# Fitting a nanobody to a small phage T4 protein

The target is the uncharacterized 8.1 kDa protein from the rIIA-Gp60 intergenic region of phage T4: MKSYKVNLELFDKAVHREYRIIQRFFDMGEAEEFKTRFKDIRDKIQSDTATKDELLEVAEVIKRNMN

The starting binder is a nanobody of 126 residues: QVQLVESGGGLVQPGGSLRLSCAASGFSFEEDIGILMGWFRQAPGQGLEAVAAISVATGIAYYADSVKGRFTISRDNSKNTLYLQMNSLRAEDTAVYYCAAFTGGGYDSEYGFDYWGQGTLVTVSS

Co-folded model of the target and the binder:
């Protein structure tokens, strides 16, 4: 399966919206874990080392936050 | 015509366990991406509180601090069903529990969750 370039501007916006939702509904600890995880995924995207599962996580966060 | 139908509520003693189910229709856990399913609760005279959420596709879960270690959210994609296993129940867990879906379809994105069930009552009382 071909790896597609992720639009990082769209990624950053979607992750920020999801972060706010997690923080609002759950707690700061869950929100910070989410933020750290997606910061790590962002680094992997820029180095072309993200796994298919990590790219799926990105795709679904973008889909539900950037309609 | 999305529908979410909760079941499994009831009366239980403190320290007991219950398992809630939410049968979903109108979308597919197996075929759709971007769906975050959640459990919310509302105690009598109080506001709505998030309990837990799970990504249907990946199984990544989030929990409110008040339920961590006691409640487990899960789903069975082949049955299109969301679950909440509630252990070590306390009186303060008494509430109507709602199943909800975050799909990203609504313009009111600050709430996030677009579809809601009718609720199932959990009463924790000695």

The site is mostly helical. Target I21, I22, F25, F26 and F34 form a hydrophobic patch, covered by the nanobody's framework and parts of its CDR2 and CDR3 loops. Beside it, a charged stretch carrying target E57, E60, K63 and R64 meets mainly CDR1 and CDR2.

Numbering is sequential along each chain and follows no antibody scheme. Each variant is built on and compared with the best design so far, called the template. All structures and effects here come from a structure prediction model, and real binding may differ.

## The loops along the target's C-terminal stretch

What happens with G104Q and S109W in CDR3, where G104 makes a backbone hydrogen bond to target N67 and S109 grazes target R17? The pair is predicted to weaken binding severely, and the model cannot place the nanobody reliably. The loop may need glycine's flexibility or lack room for two larger side chains.

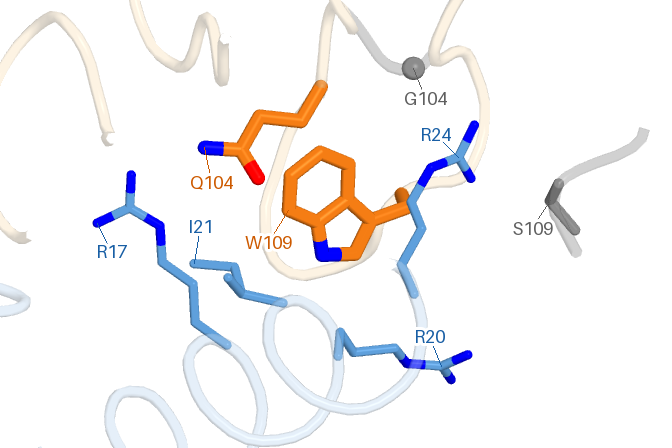
Binder changes G104Q and S109W near target R17, R20, I21 and R24, with old side chains gray, new ones orange and target residues blue. These views use one predicted model apiece and draw its polar contacts as dashes; a bond that most other predictions lack is treated as absent in the text.

How do L36R and F102Y fare, given that both original residues rest against target R64 and F102 also meets target I21? This variant comes out far behind in the prediction, with no dependable pose. Repulsion between the new arginine and target R64 is plausible, though the tyrosine's added hydroxyl could also contribute.

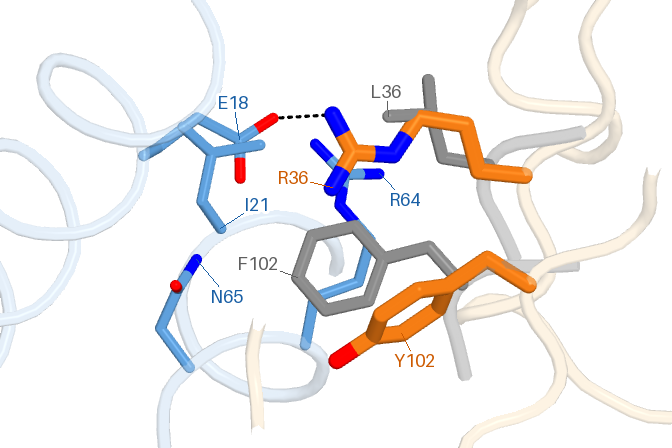
L36R and F102Y with target E18, I21, R64 and N65.

What about A57R and T58L in CDR2, where A57 brushes target L56 and E60, and T58 lies against that same leucine? Together they are predicted to improve binding, and both enter the template. Binder R57 packs against target L56 and forms a salt bridge with target E60, while binder L58 spans target L56 and E57. Charge pairing and broader nonpolar contact probably outweigh the backbone hydrogen bonds lost at binder I33 and G104.

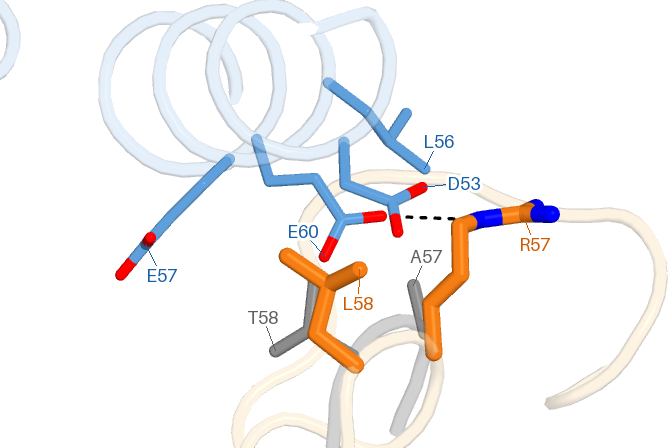
A57R and T58L beside target D53, L56, E57 and E60.

What follows from S109N and Y111E, when S109 skims target R17 and Y111 leans on target R24 and F25? Predicted binding is about the same, so the template stays. Binder N109 gains a backbone hydrogen bond to target R17, and binder E111 keeps only the packing on target F25. New bonds, including ones at binder G104 and E110, may offset the lost aromatic ring.

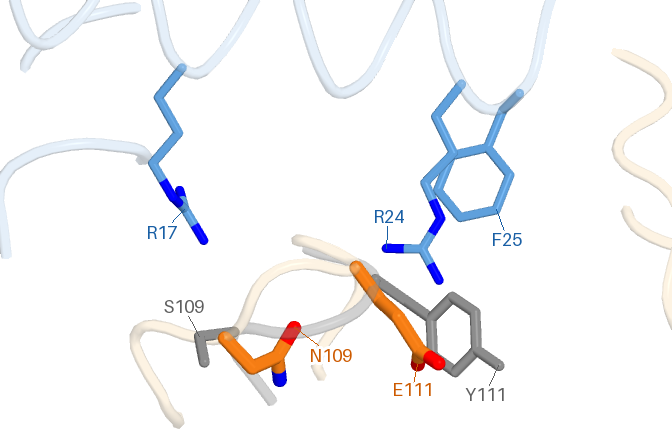
S109N and Y111E with target R17, R24 and F25.

## CDR1, CDR2 and their neighbors around target E60

How does the model treat I35V, R57G and S109Y? Binder I35 and S109 lightly touch target R64 and R17, respectively, while R57 holds the salt bridge to target E60. The combination is predicted to impair binding greatly. Glycine gives up that bridge and the packing on target L56, the valine remains marginal, and the tyrosine finds no lasting partner. Losing the arginine is a likely cause, though binder G34 also loses its backbone hydrogen bonds.

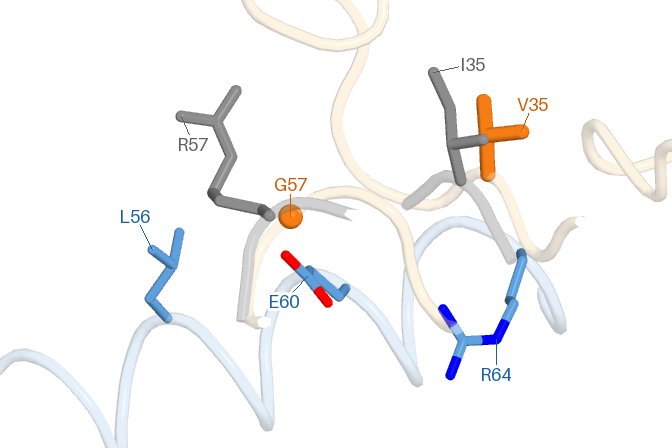
R57G and I35V near target L56, E60 and R64.

What do S55R and A61R do, at positions just within reach of target E60 and E30, respectively? By the model, this nanobody is much less likely to bind, and its placement is uncertain. Although arginine complements glutamate in charge, these small residues may occupy spaces too tight for it.

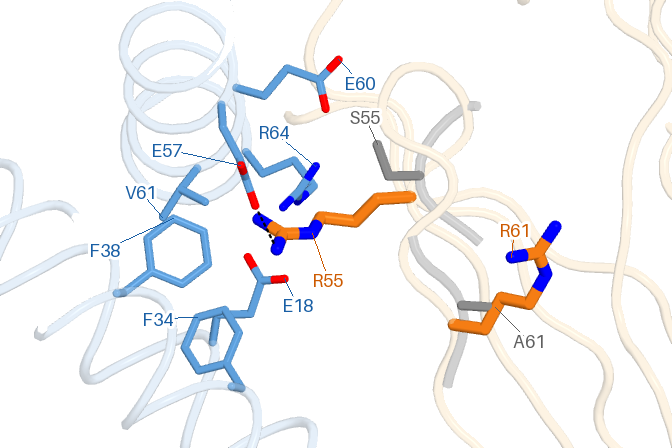
S55R and A61R among target residues including F34, E57, E60 and R64.

What if S55R comes with I33Q and G104E instead? In the template, S55 grazes target E60, I33 rests on target K63, and G104 brushes target R64 and N67. Predicted binding falls sharply, and no convincing pose emerges. Crowding at binder position 55 is again possible, but a hydrophobic contact and a flexible glycine are replaced too.

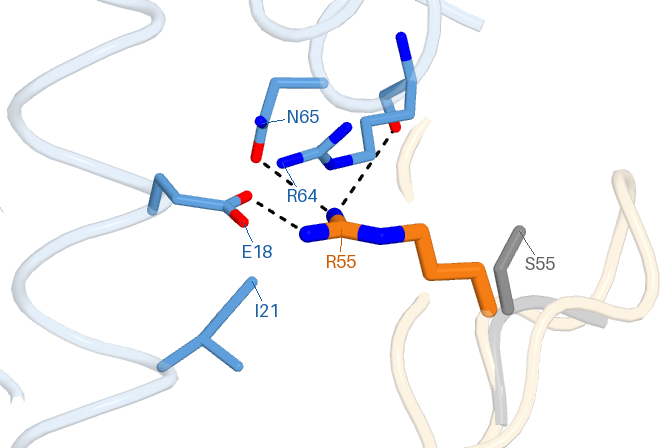
S55R with target E18, I21, R64 and N65.

And how does S55R, next to target E60, combine with G34H, at a glycine whose backbone bonds to target E60 and R64? The variant lands far behind in the prediction, without a reliable pose. Histidine may disrupt the close approach of the CDR1 backbone. S55R is common to three large setbacks, which casts suspicion on it without isolating it.

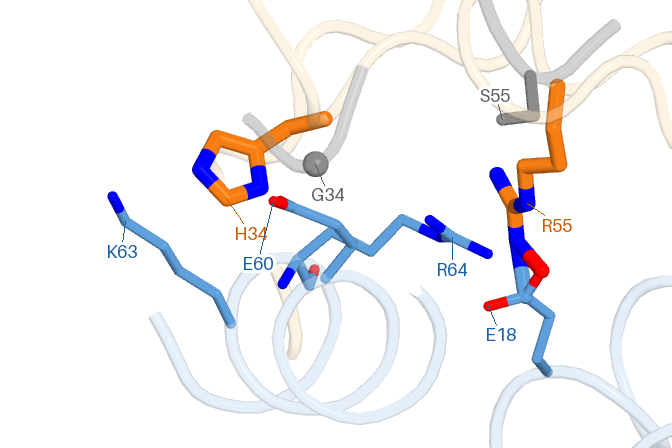
G34H and S55R beside target E18, E60, K63 and R64.

## The aromatic contacts and the CDR3 edge

What is the effect of G34E, Y62M and F102Y? Binder G34 bonds to target E60 and R64, and F102 meets target I21 and R64. Binder Y62 covers target I22, F26 and E30 and hydrogen bonds to target R37. The three changes are predicted to weaken binding drastically, leaving no trustworthy contacts to inspect. Methionine lacks tyrosine's ring and hydroxyl, and the new glutamate may repel target E60.

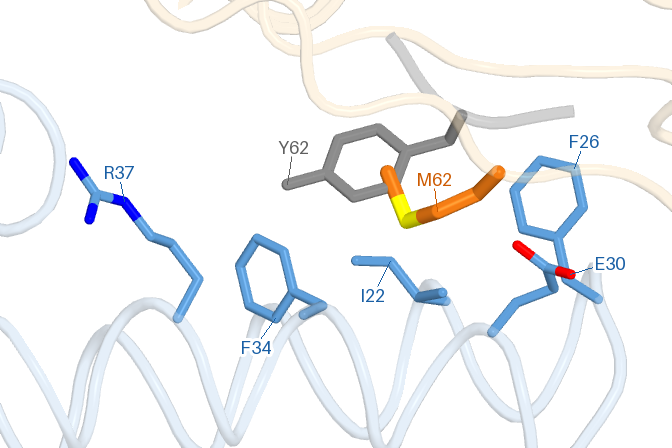
Y62M with target I22, F26, E30, F34 and R37.

Where do I33Y and F102D lead, with I33 lying against target K63 and F102 against target I21 and R64? Binding becomes much less likely by the model, which finds no clear docking arrangement. Aspartate could in principle pair with the arginine, but it is probably a poor cover for the isoleucine. The bulkier tyrosine may share the blame.

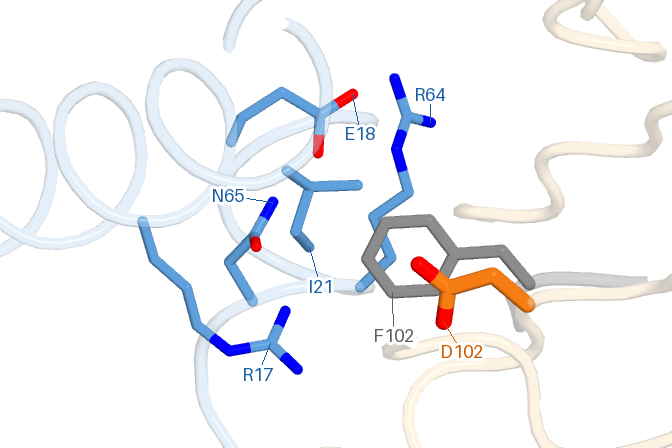
F102D near target R17, E18, I21, R64 and N65.

What comes of S55T and S109N, at serines that lightly touch target E60 and R17, respectively? This variant comes out ahead in the prediction and becomes the template. Binder T55 grazes target R64, and N109 makes a backbone hydrogen bond to target R17. Binder I33 and G104 regain their backbone bonds and L58 reaches target D53, although binder R57 loses its salt bridge. Since S109N was earlier part of a neutral pair, the gain may reflect a small resettling of the interface that involves the threonine.

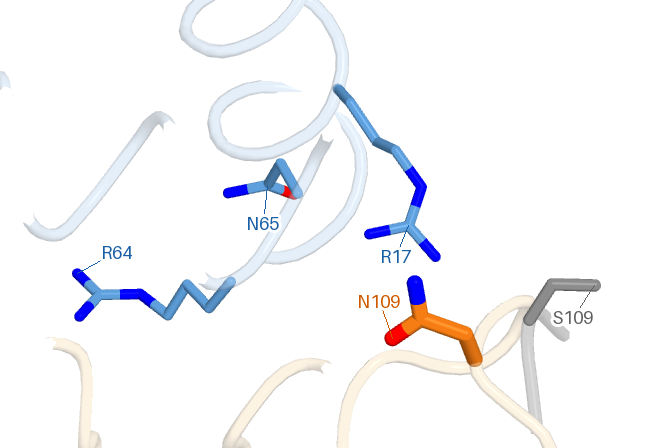
S109N with target R17, R64 and N65.

How about F102R and Y111E, which replace one ring on target I21 and R64 and another on target R24? The prediction is essentially level, and neither change is kept. Binder R102 preserves the packing and hydrogen bonds to target N65 and the backbone of target R64, while binder E111 forms a salt bridge with target R24. These gains may be cancelled by the like charge of target R64 and by binder F113 losing contact with target F25.

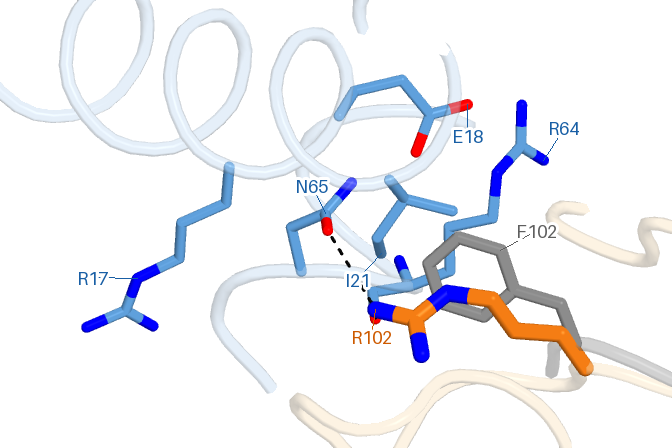
F102R among target R17, E18, I21, R64 and N65.

## The rims of the site, at CDR2 and CDR3

What do I60D, G104Y and E110R do together? Binder I60 sits against target E57, G104 bonds through the backbone to target N67, and E110 skims target R17 and R24. They are predicted to impair binding heavily, and the pose becomes uncertain. Both new charges would face like charges on the target, a plausible penalty on top of replacing the glycine.

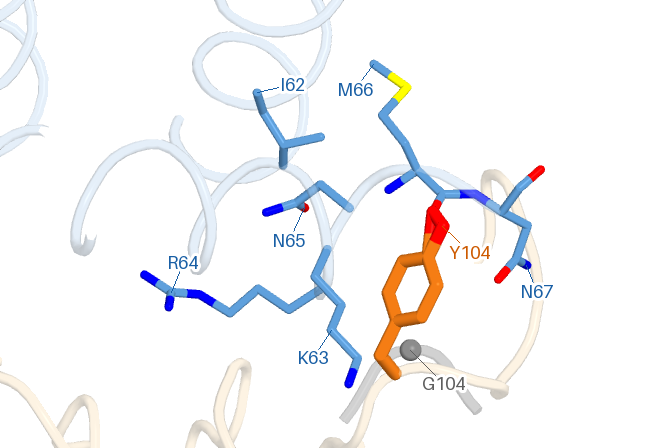
G104Y beside target residues I62 through N67.

What happens with L58P and N109L, where L58 covers target D53, L56 and E57, and N109 has its backbone bond to target R17? The model puts this variant far behind and cannot dock it with confidence. Proline restricts the backbone and may distort CDR2, while leucine puts a greasy group at a previously polar position.

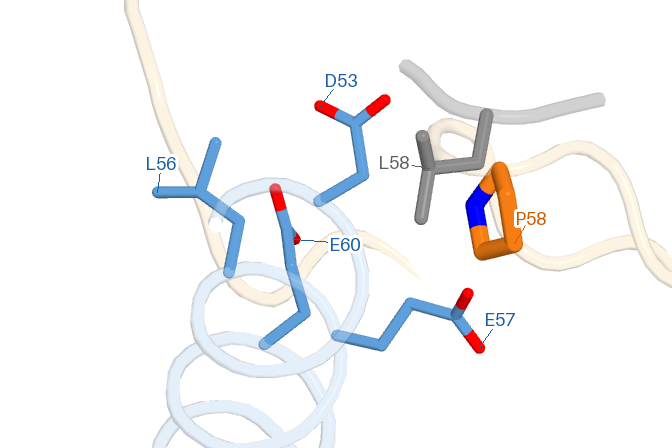
L58P with target D53, L56, E57 and E60.

How do G34K and L58R fare, given G34's backbone bonds to target E60 and R64, and L58's packing on target D53, L56 and E57? Predicted binding is far weaker, with no settled pose. Nearby acids do not guarantee room for a positive side chain: lysine may crowd CDR1 or repel target R64, and arginine may fit less snugly than leucine.

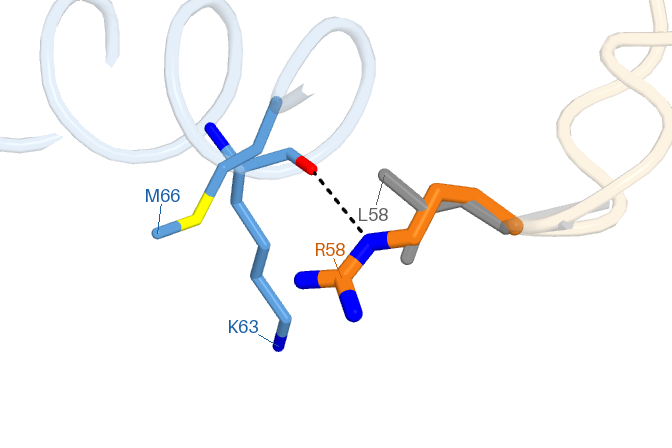
L58R with target K63 and M66.

What about G104Y and N109L, at CDR3's backbone links to target N67 and R17? The pair is predicted to weaken binding substantially. The tyrosine has no stable contact, while the leucine packs against target I21, R24 and F25 and makes a backbone bond to that arginine. Meanwhile, binder I33, G34 and L36 lose contacts with target K63 and R64, suggesting that the new CDR3 arrangement comes at CDR1's expense.

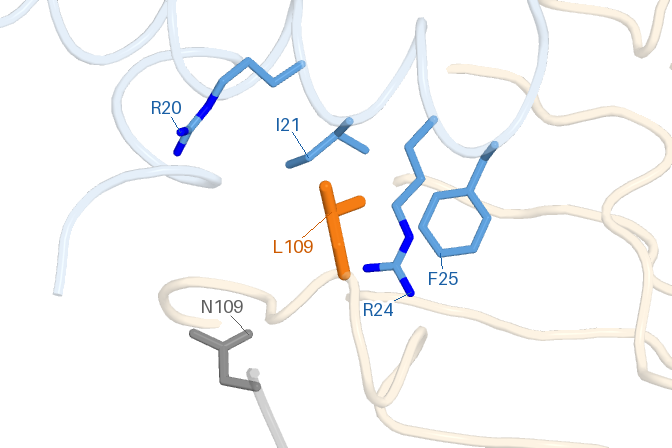
N109L near target R20, I21, R24 and F25.

What if N109L is paired with the reversal T55S, altering the residues that bond to target R17 and brush target R64? This too falls far behind in the prediction. The leucine finds no steady partner. Binder S55 hydrogen bonds to target E60 and binder R57 recovers its salt bridge, but binder I33 and L58 lose contacts. The variant removes both changes of the last improvement, and its new polar contacts apparently do not compensate.

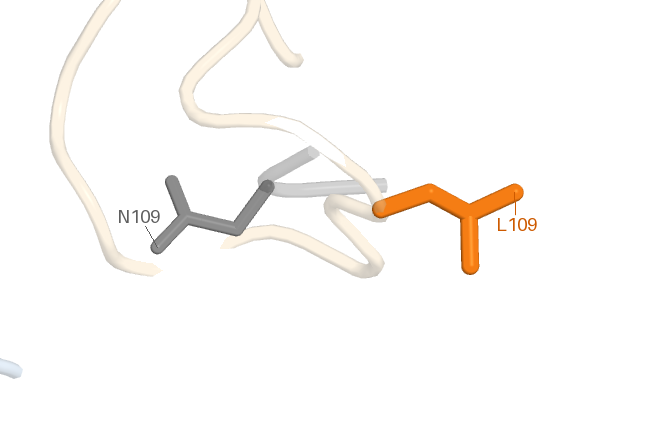
N109L, with the previous binder overlaid on the new pose.

What results from I60N, D108N and Y111E? Binder I60 rests on target E57, D108 has no regular contact, and Y111 leans on target R24. The set is predicted to strengthen binding, and all three changes join the template. Binder N60 now hydrogen bonds to target E57, N108 stays free, and E111 only grazes the target. Binder F102 extends its packing to target E18 and N65. An amide probably suits the neighboring glutamate better than isoleucine does, though no single change can take the credit.

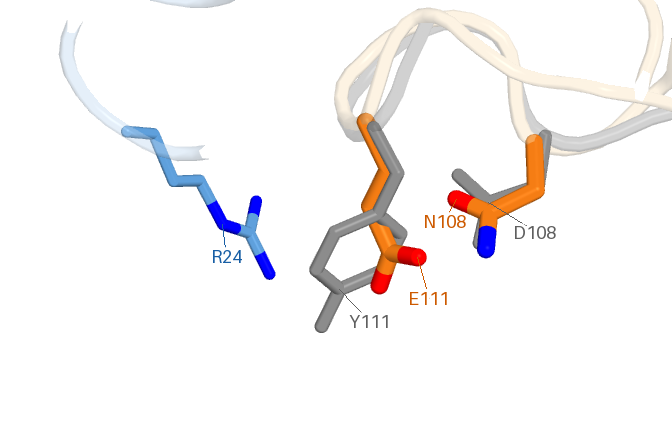
Y111E and D108N with target R24.

How do I33L, F102N and N109L compare with that template? Binder I33 contacts target E60 and K63, F102 covers target E18, I21, R64 and N65, and N109 bonds to target R17. By the model, the variant is much less likely to bind. Binder L33 adds target A59 to its contacts, but N102 keeps only target R64, and binder L109 loses its hold. Reduced packing at position 102 is a likely cost, and N109L again accompanies a large drop.

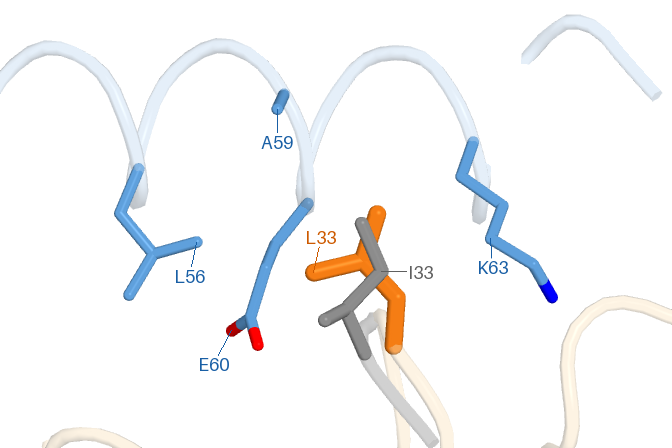
I33L beside target L56, A59, E60 and K63.

## The whole interface

The best design carries S55T, A57R, T58L, I60N, D108N, S109N and Y111E: QVQLVESGGGLVQPGGSLRLSCAASGFSFEEDIGILMGWFRQAPGQGLEAVAAITVRLGNAYYADSVKGRFTISRDNSKNTLYLQMNSLRAEDTAVYYCAAFTGGGYNNEEGFDYWGQGTLVTVSS

It comes out far ahead of the starting nanobody in the prediction, with a moderately confident interface.

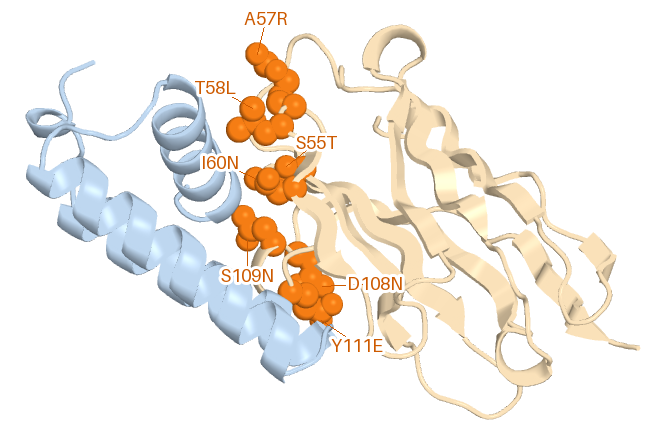
The final complex, with the target pale blue, the binder pale orange and side chains that differ from the start as orange spheres.

The predictions favor keeping a nonpolar cover over the target's hydrophobic patch. Binder F40, A50, A53 and F113, which no variant alters, meet target F25 and F26, and binder Y62 adds a ring and a hydrogen bond to target R37. Binder position 102 seems to need enough length to span target I21 and R64: phenylalanine provides it, and arginine is tolerated alongside Y111E.

Along the charged stretch, the favored binder has a compact T55, a long R57, a hydrophobic L58 and a neutral hydrogen-bonding N60, with I33 and L36 packing against target K63 and R64. Glycines at binder positions 34 and 104 and asparagine at 109 support backbone hydrogen bonds.

The model disfavors variants that enlarge those glycines, put arginine at binder position 55, replace L58 with proline or arginine, shorten 102, or put a bulky hydrophobic residue at 109. New charges beside like charges on the target also call for caution. Because every variant combines changes, these preferences are inferences about individual positions.